Interviewer: One arginine on a target helix meets both chains of this antibody, lying against the heavy chain's third loop and a light-chain glutamate. The target is a type II toxin-antitoxin RelE/ParE family toxin from a Chloroflexota bacterium.

Its sequence is: MSYRLGISSSAEREMRALSKDILQRIHQRISRLQEQPFAAGTRKLAGGSGYRVRVGDYRIIYVVDQADPAVTIVHVRHRREAYR

The starting antibody Fv is: VH: EVQLQQSGPELVQPGASVKISCKTSGYNFNSYDTHWVKQSHGKSLEWIGGILTYFDITSYKQSFKDKATLTVDKSSSTAYMELNSLTSEDSAVYYCATFSTLYWGQGTLVTVSA VL: DILLTQSPAILSVSPGERVSFSCRASQSVDDELHWFQQRINGSPRLLIEYATHSLSGIPSRFSGSGSGTDFTLTINSVESEDIADYYCQQTQDSPLTFGSGTKLEIK

In silico complex, binder last:
């Protein structure tokens, strides 16, 4: 079952700032999350309903609405960034 | 259900060009990638390039940079690949794929006659 | 470019046997290694993504293992419908690359 993809304004800006090669890898993982949003390698974020998956030194932060169904990408951030 | 329907087989002369279409349905075309893959006689799979439509980014394997041109028509949800200056080495089956090569078209046979 | 070396080129087994396909990468691809099946006259079909994760609808007899440079696809009890070519693909680095494939034959 494929989940509908949403990309927040913040995530879109963050993704467009990536190098072409990193963006391709990030988009690759996002495309597969839509088929398997809870696959191994995902981590439920503490204190919230969001999820995280790693791609190299980057983290994709997303939320899942199983009733829609939809996956919304909220942030794409380097692990060194101090953002919430 | 995601579907990718490719244009039919092509028999062409050396030096000509061919444009293969990949008409898609069952997903938001603008939110996903489209990749093109060559399969030569003898069953090698070789990535040609891809388009991240949402971000307007096209990438090519270096060996195909002067051979293939990838485009999309967002209004018809159709991806295209044009192959130019065809030689017998270009005879192959060509596939389009999406969702990071999860869903594939049926393939388009290109035969370049001597 | 990351070279994927598949071995052997041909596997010939009897129905019900366990079979393993090897894929070795020329450099680490972490878990970004995927397995495809291609039956004669068919399009490639994704079986296993990210080394170990089976796609929905893939028979449970298929499993994947490995990380880094050494990867294995296993069929724990081969069936006649499994006659096909099997390819690994990496997506760690551009250009995306495929292995040369392993042909599965049933005796």

How should I read the positions and outcomes?

Designer: Structures and binding outcomes alike are computed, not measured. Numbering runs sequentially along each chain. Antibody residues carry HC or LC for heavy or light chain, and unmarked residues, like that arginine, Arg32, are the target's. Each step is compared with the template, the best design so far.

Interviewer: What comes of HC p.Ser100Ala with LC p.Thr91Ser and p.Gln92Tyr?

Designer: They are expected to help, and all enter the template. In CDR-H3, HC Ala100 gives up serine's hydrogen bond to Gln28 but keeps its packing and its backbone bond to Arg32. In CDR-L3, LC Ser91 still touches Gln28, while LC Tyr92 trades a side-chain hydrogen bond to Arg25 for packing against it. LC Asp30 also gains a salt bridge to Arg25. No single mutation can take the credit.

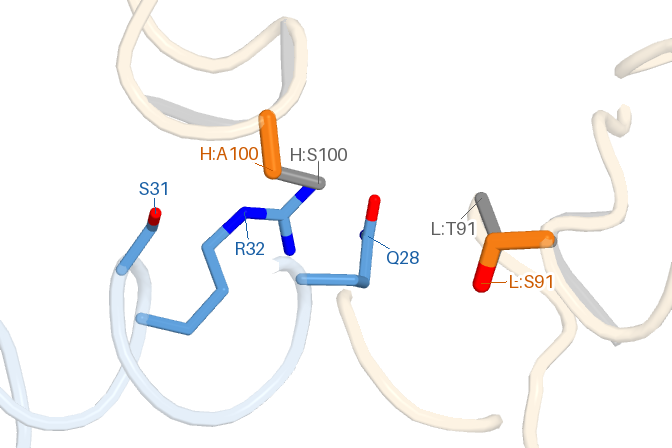
HC p.Ser100Ala and LC p.Thr91Ser near Gln28, Ser31 and Arg32, with old side chains gray, new ones orange and target residues blue. Only one of the repeated predictions is pictured each time, with dashes for its possible hydrogen bonds; only those that persist from model to model count as bonds in the text.

Interviewer: And LC p.Ser94His, in CDR-L3?

Designer: Predicted binding holds level, so the template stays. Serine only grazes Asp21 and Gln24, whereas histidine packs and hydrogen-bonds with Gln24. Losses elsewhere, including HC Leu52 against Leu23, may offset that.

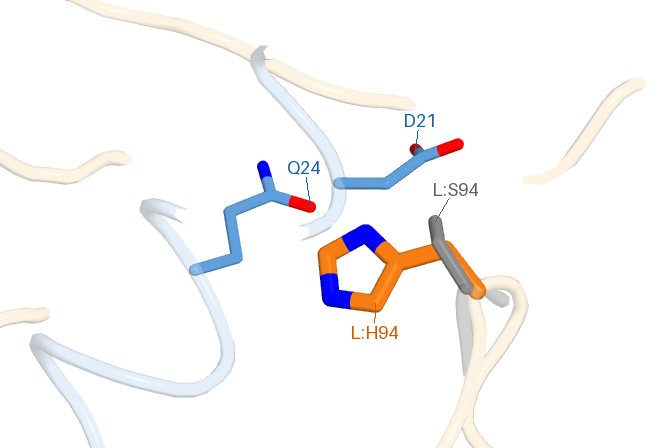
LC p.Ser94His beside Asp21 and Gln24.

Interviewer: What about LC p.Glu32Trp, in CDR-L1?

Designer: That is expected to hurt. Tryptophan lies against Arg25, Gln28 and Val55, but glutamate's salt bridge to Arg25 goes, as does that of LC Asp30. Added surface seems a poor substitute for charge pairing here.

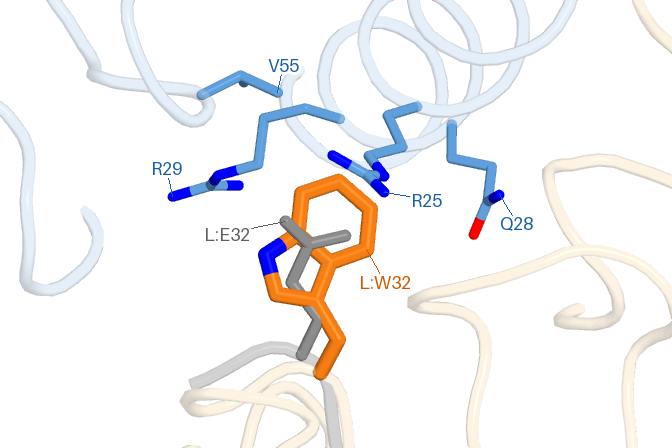
LC p.Glu32Trp with Arg25, Gln28, Arg29 and Val55.

Interviewer: How does LC p.His53Gln fare?

Designer: No real change is expected, and it is set aside. This CDR-L2 histidine rests on Ala40, in a target loop. Glutamine adds Ala39 and a hydrogen bond to the Ala40 backbone, but HC Tyr103 stops packing against Glu35.

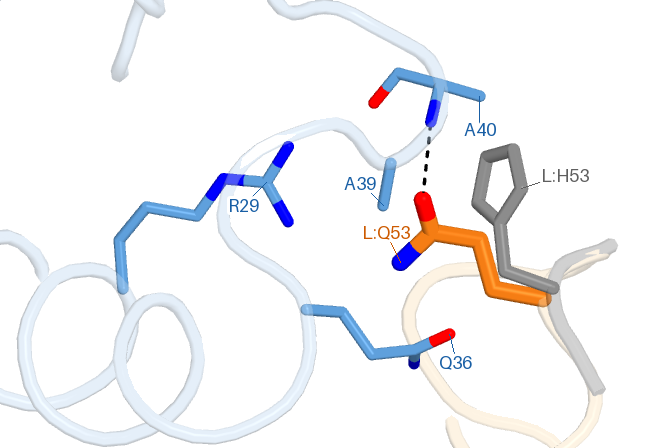
LC p.His53Gln near Arg29, Gln36, Ala39 and Ala40.

Interviewer: Take HC p.Asp33Glu with LC p.Asp30Arg and p.Ser91Gly.

Designer: Together they are expected to hurt. HC Glu33, in CDR-H1, leaves His27 to hydrogen-bond with Ser31, and LC Gly91 loses the Gln28 contact. LC Arg30 puts a positive charge where an acid paired with Arg25, and the LC Glu32 bridge breaks too. The charge reversal is a plausible cause, though it isn't isolated.

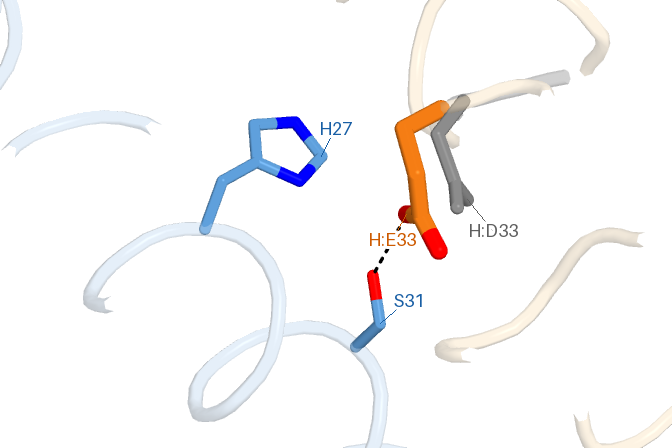
HC p.Asp33Glu beside His27 and Ser31.

Interviewer: What does HC p.Tyr32His do, in CDR-H1?

Designer: It is expected to help, and the template now carries it. Both rings pack against Gln34 and hydrogen-bond to it, so the contacts don't explain the gain. The smaller polar ring may simply fit more comfortably.

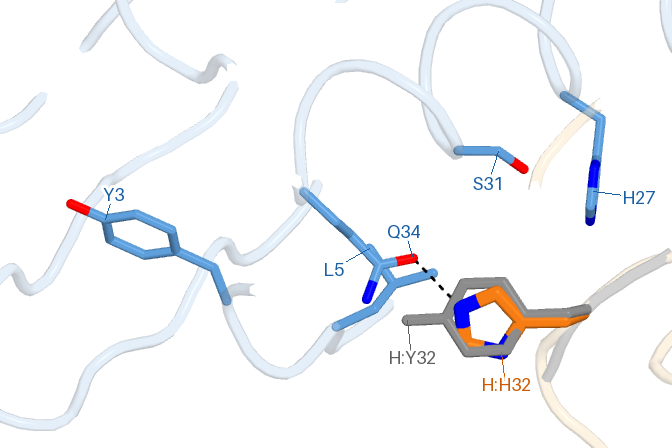
HC p.Tyr32His with Tyr3, Leu5, His27, Ser31 and Gln34.

Interviewer: Next, HC p.Thr58Ile and p.Phe99Arg with LC p.His53Gln?

Designer: The prediction is a draw, leaving the template alone. HC Ile58 gains a backbone bond to Lys20. HC Arg99 forms a salt bridge with Glu35 but gives up phenylalanine's contacts with Arg32 and Gln34, and HC Ala100 loses its bond to Arg32. LC Gln53 bonds to the Ala40 backbone, as histidine does in this template. Gains and losses may cancel.

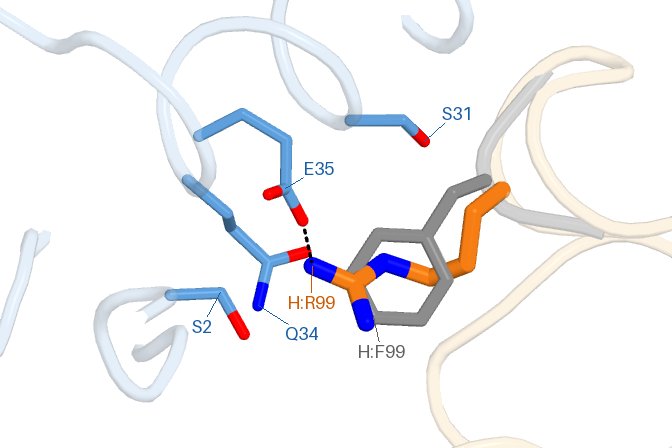
HC p.Phe99Arg near Ser2, Ser31, Gln34 and Glu35.

Interviewer: And the reversion, LC p.Ser91Thr?

Designer: It is expected to be neutral, so serine stays. Either residue touches Gln28, which suggests this position contributes little to the first step's gain. The LC Asp30 bridge to Arg25 disappears without evident cost.

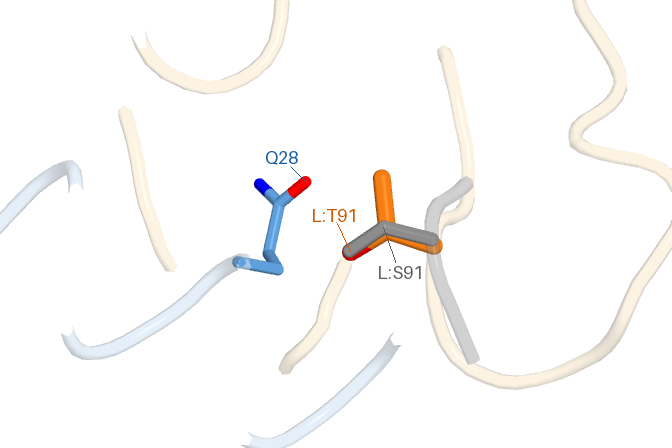
LC p.Ser91Thr beside Gln28.

Interviewer: What of HC p.His32Phe and p.Ala100Ser with LC p.Glu32Phe?

Designer: This set is expected to hurt badly. HC Phe32 cannot hydrogen-bond to Gln34, and HC Ser100 keeps its backbone bond to Arg32 but loses alanine's packing. LC Phe32 swaps the Arg25 salt bridge for packing, as tryptophan does. LC Asp93 picks up a bridge to Arg25, apparently without making up the loss.

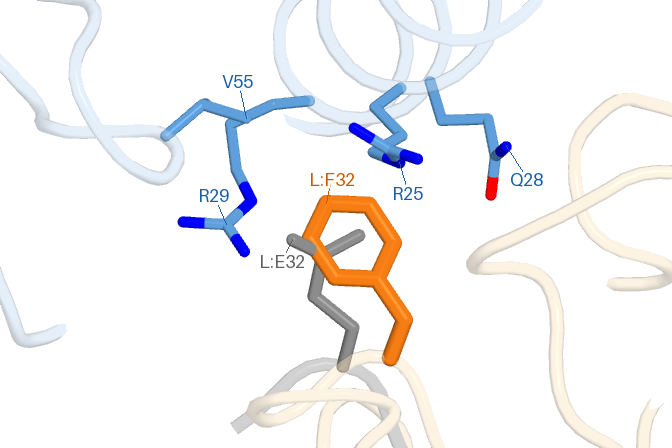
LC p.Glu32Phe with Arg25, Gln28, Arg29 and Val55.

Interviewer: Does LC p.Leu55Phe, in CDR-L2, matter?

Designer: It is expected neither to help nor to hurt. Leucine hardly reaches Gln36, while phenylalanine lies against both it and Glu35. A larger greasy group may gain little from such polar neighbours.

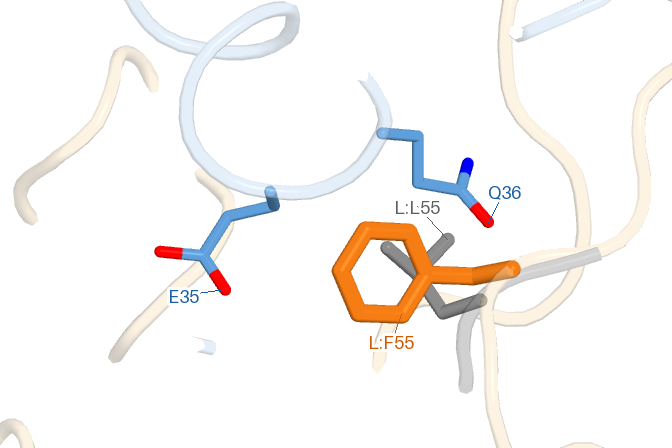
LC p.Leu55Phe beside Glu35 and Gln36.

Interviewer: And HC p.Phe55Tyr, in CDR-H2?

Designer: The added hydroxyl is expected to hurt. Phenylalanine nestles among Met15, Arg16, Leu23 and His27. Tyrosine loses Met15, and neighbouring HC Tyr54 loses its backbone bond to Arg16. I infer that this largely nonpolar patch dislikes a hydroxyl with no bonding partner.

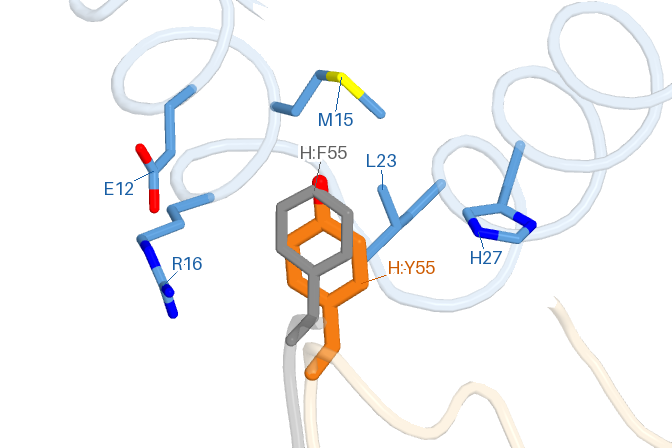
HC p.Phe55Tyr among Glu12, Met15, Arg16, Leu23 and His27.

Interviewer: How about HC p.Tyr54Phe and p.Ala100Gln with LC p.Tyr50Leu?

Designer: Expect them to hurt a great deal. HC Phe54 retains its packing but lacks the hydroxyl that bonds to Glu12. HC Gln100 loses Arg32 altogether. In CDR-L2, LC Tyr50 lies against Arg29 and Arg32 and bonds to the Arg29 backbone, whereas leucine only brushes Arg29. Loosening Arg32 from both chains may be the main cost.

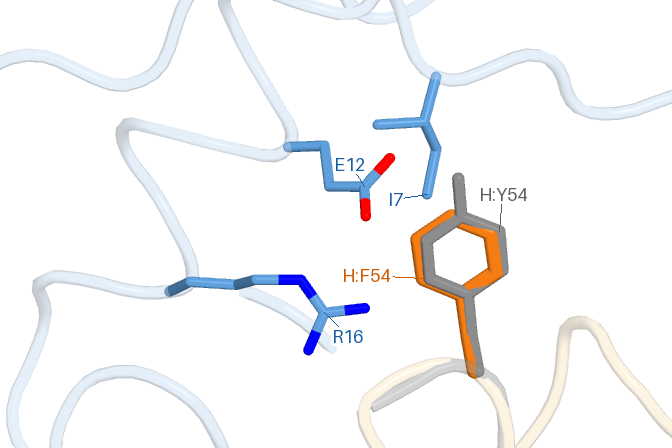
HC p.Tyr54Phe near Ile7, Glu12 and Arg16.

Interviewer: What happens with LC p.Glu32Gln?

Designer: This is expected to hurt as well. Glutamine has nearly glutamate's shape and still touches Arg25, but neither it nor LC Asp30 forms a salt bridge. That points to the negative charge as what matters.

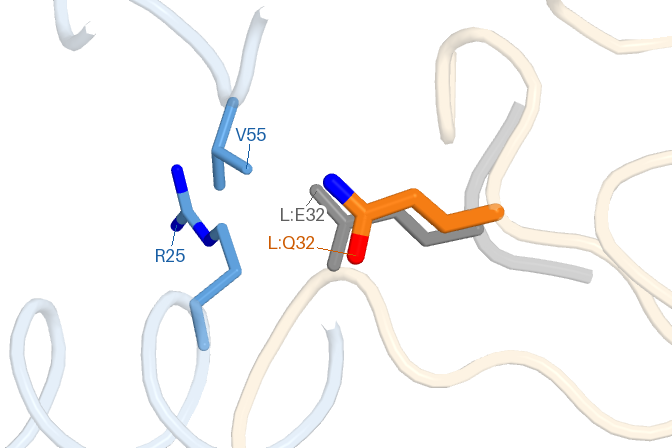
LC p.Glu32Gln with Arg25 and Val55.

Interviewer: Consider HC p.Tyr54Trp and p.Phe55Trp with LC p.Tyr92Ile.

Designer: Predicted binding is about unchanged, and the template stands. HC Trp54 leaves Glu12 and Arg16 for Leu5 and His27, keeping Ile7. HC Trp55 retains all of phenylalanine's partners, including Met15, adds Ile7 and Glu12, and hydrogen-bonds to His27. LC Ile92 touches Arg25 without the backbone bond. The patch seems to accept larger rings, at least in this combination.

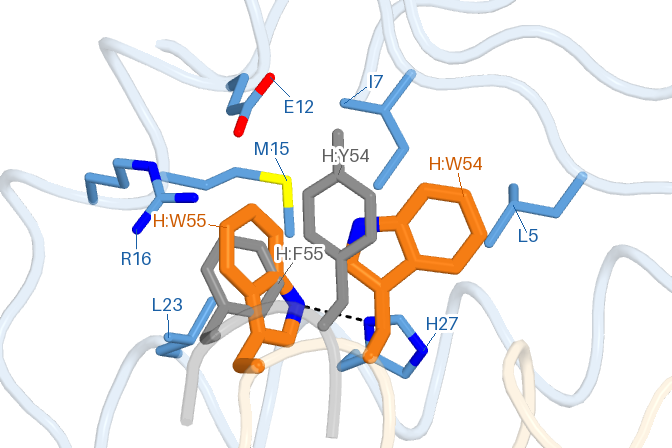
HC p.Phe55Trp and p.Tyr54Trp with Leu5, Ile7, Glu12, Met15, Arg16, Leu23 and His27.

Interviewer: And LC p.Ser54Thr, in CDR-L2?

Designer: No difference is expected. Both side chains scarcely reach Gln36, so the extra methyl probably has nothing to engage.

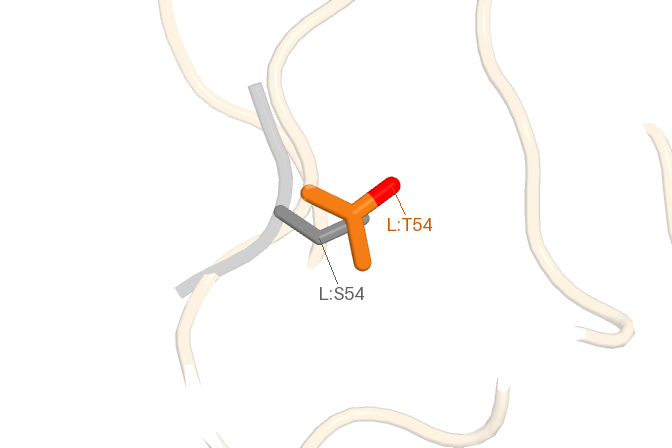
LC p.Ser54Thr, with no target residue close enough to be drawn.

Interviewer: What about HC p.Asp33Glu with LC p.Glu32Asp and p.Tyr50Thr?

Designer: They are expected to hurt severely. HC Glu33 again moves from His27 to Ser31, and LC Thr50 makes no lasting contact with the target. Since LC Asp32 preserves the Arg25 bridge, suspicion falls more on the other mutations.

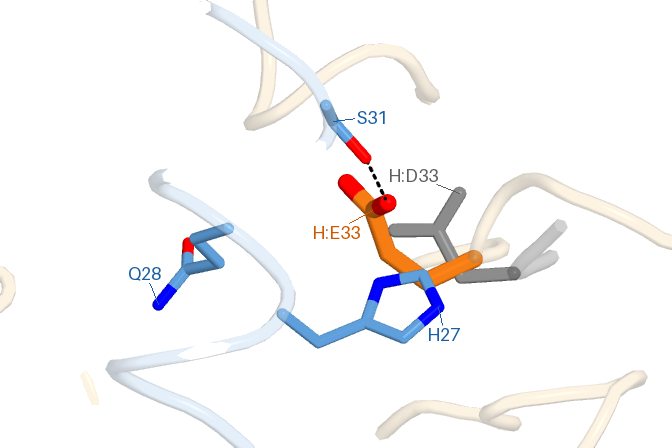
HC p.Asp33Glu near His27, Gln28 and Ser31.

Interviewer: How does the framework mutation LC p.Glu49Asn do?

Designer: It comes out even in the predictions. Glutamate forms a salt bridge with Arg32 and a hydrogen bond with Gln36. Asparagine loses both, yet packs and hydrogen-bonds with Arg32, so a neutral polar partner appears sufficient here.

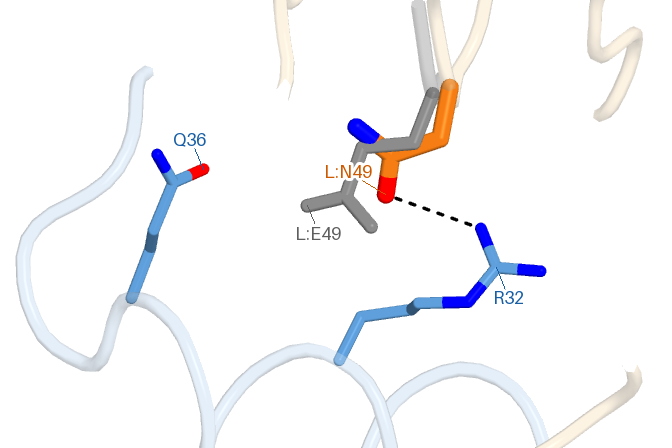
LC p.Glu49Asn beside Arg32 and Gln36.

Interviewer: And HC p.Tyr54Trp and p.Thr58Pro with LC p.Tyr50Trp?

Designer: The combination is expected to hurt sharply. HC Trp54 reaches Leu5 but drops the bonds to Glu12 and Arg16, while HC Pro58, like threonine, just skims Lys20. LC Trp50 keeps Arg29 packing but loses Arg32 and the hydrogen bond. Every set replacing LC Tyr50 fares much worse, although that change never comes alone.

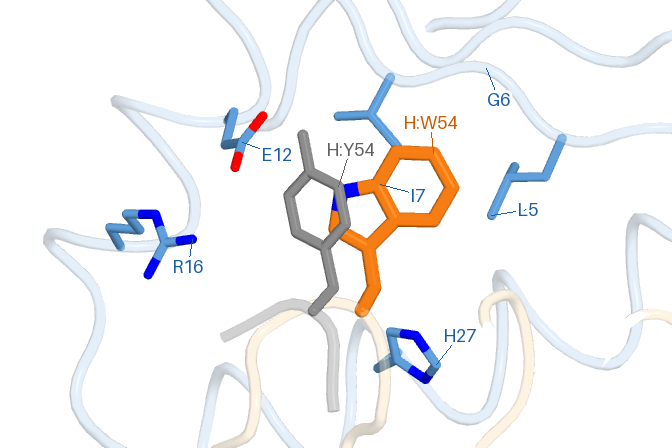
HC p.Tyr54Trp with Leu5, Gly6, Ile7, Glu12, Arg16 and His27.

Interviewer: Which design is best overall?

Designer: The template carrying HC p.Tyr32His and p.Ser100Ala with LC p.Thr91Ser and p.Gln92Tyr. It is predicted to bind far better than the start, with a confidently modelled interface.

Its sequence is: VH: EVQLQQSGPELVQPGASVKISCKTSGYNFNSHDTHWVKQSHGKSLEWIGGILTYFDITSYKQSFKDKATLTVDKSSSTAYMELNSLTSEDSAVYYCATFATLYWGQGTLVTVSA VL: DILLTQSPAILSVSPGERVSFSCRASQSVDDELHWFQQRINGSPRLLIEYATHSLSGIPSRFSGSGSGTDFTLTINSVESEDIADYYCQQSYDSPLTFGSGTKLEIK

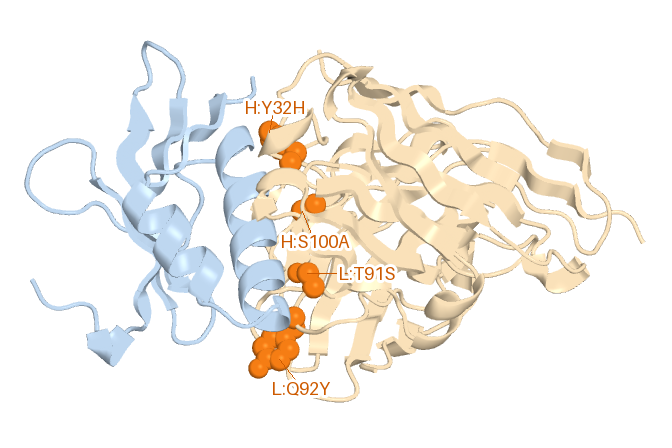
The whole final complex, with the target pale blue, the antibody pale orange and side chains that differ from the start as orange spheres.

Interviewer: So what does this target want from a binder?

Designer: The predictions favor an acid at LC 32 facing Arg25, and an aromatic ring without a hydroxyl at HC 55, against Met15 and Leu23. Histidine is preferred over tyrosine at HC 32, beside Gln34. Less certainly, since the evidence comes from combined mutations, they favor tyrosine at LC 50 and a small alanine at HC 100, which together enclose Arg32, plus aspartate at HC 33 against His27. A polar partner for Arg32 at LC 49 need not be charged.

They argue against removing the LC 32 charge, putting tyrosine at HC 55 or loosening the hold on Arg32. Extra contacts from LC 53, LC 55 or LC 94 bring no predicted benefit.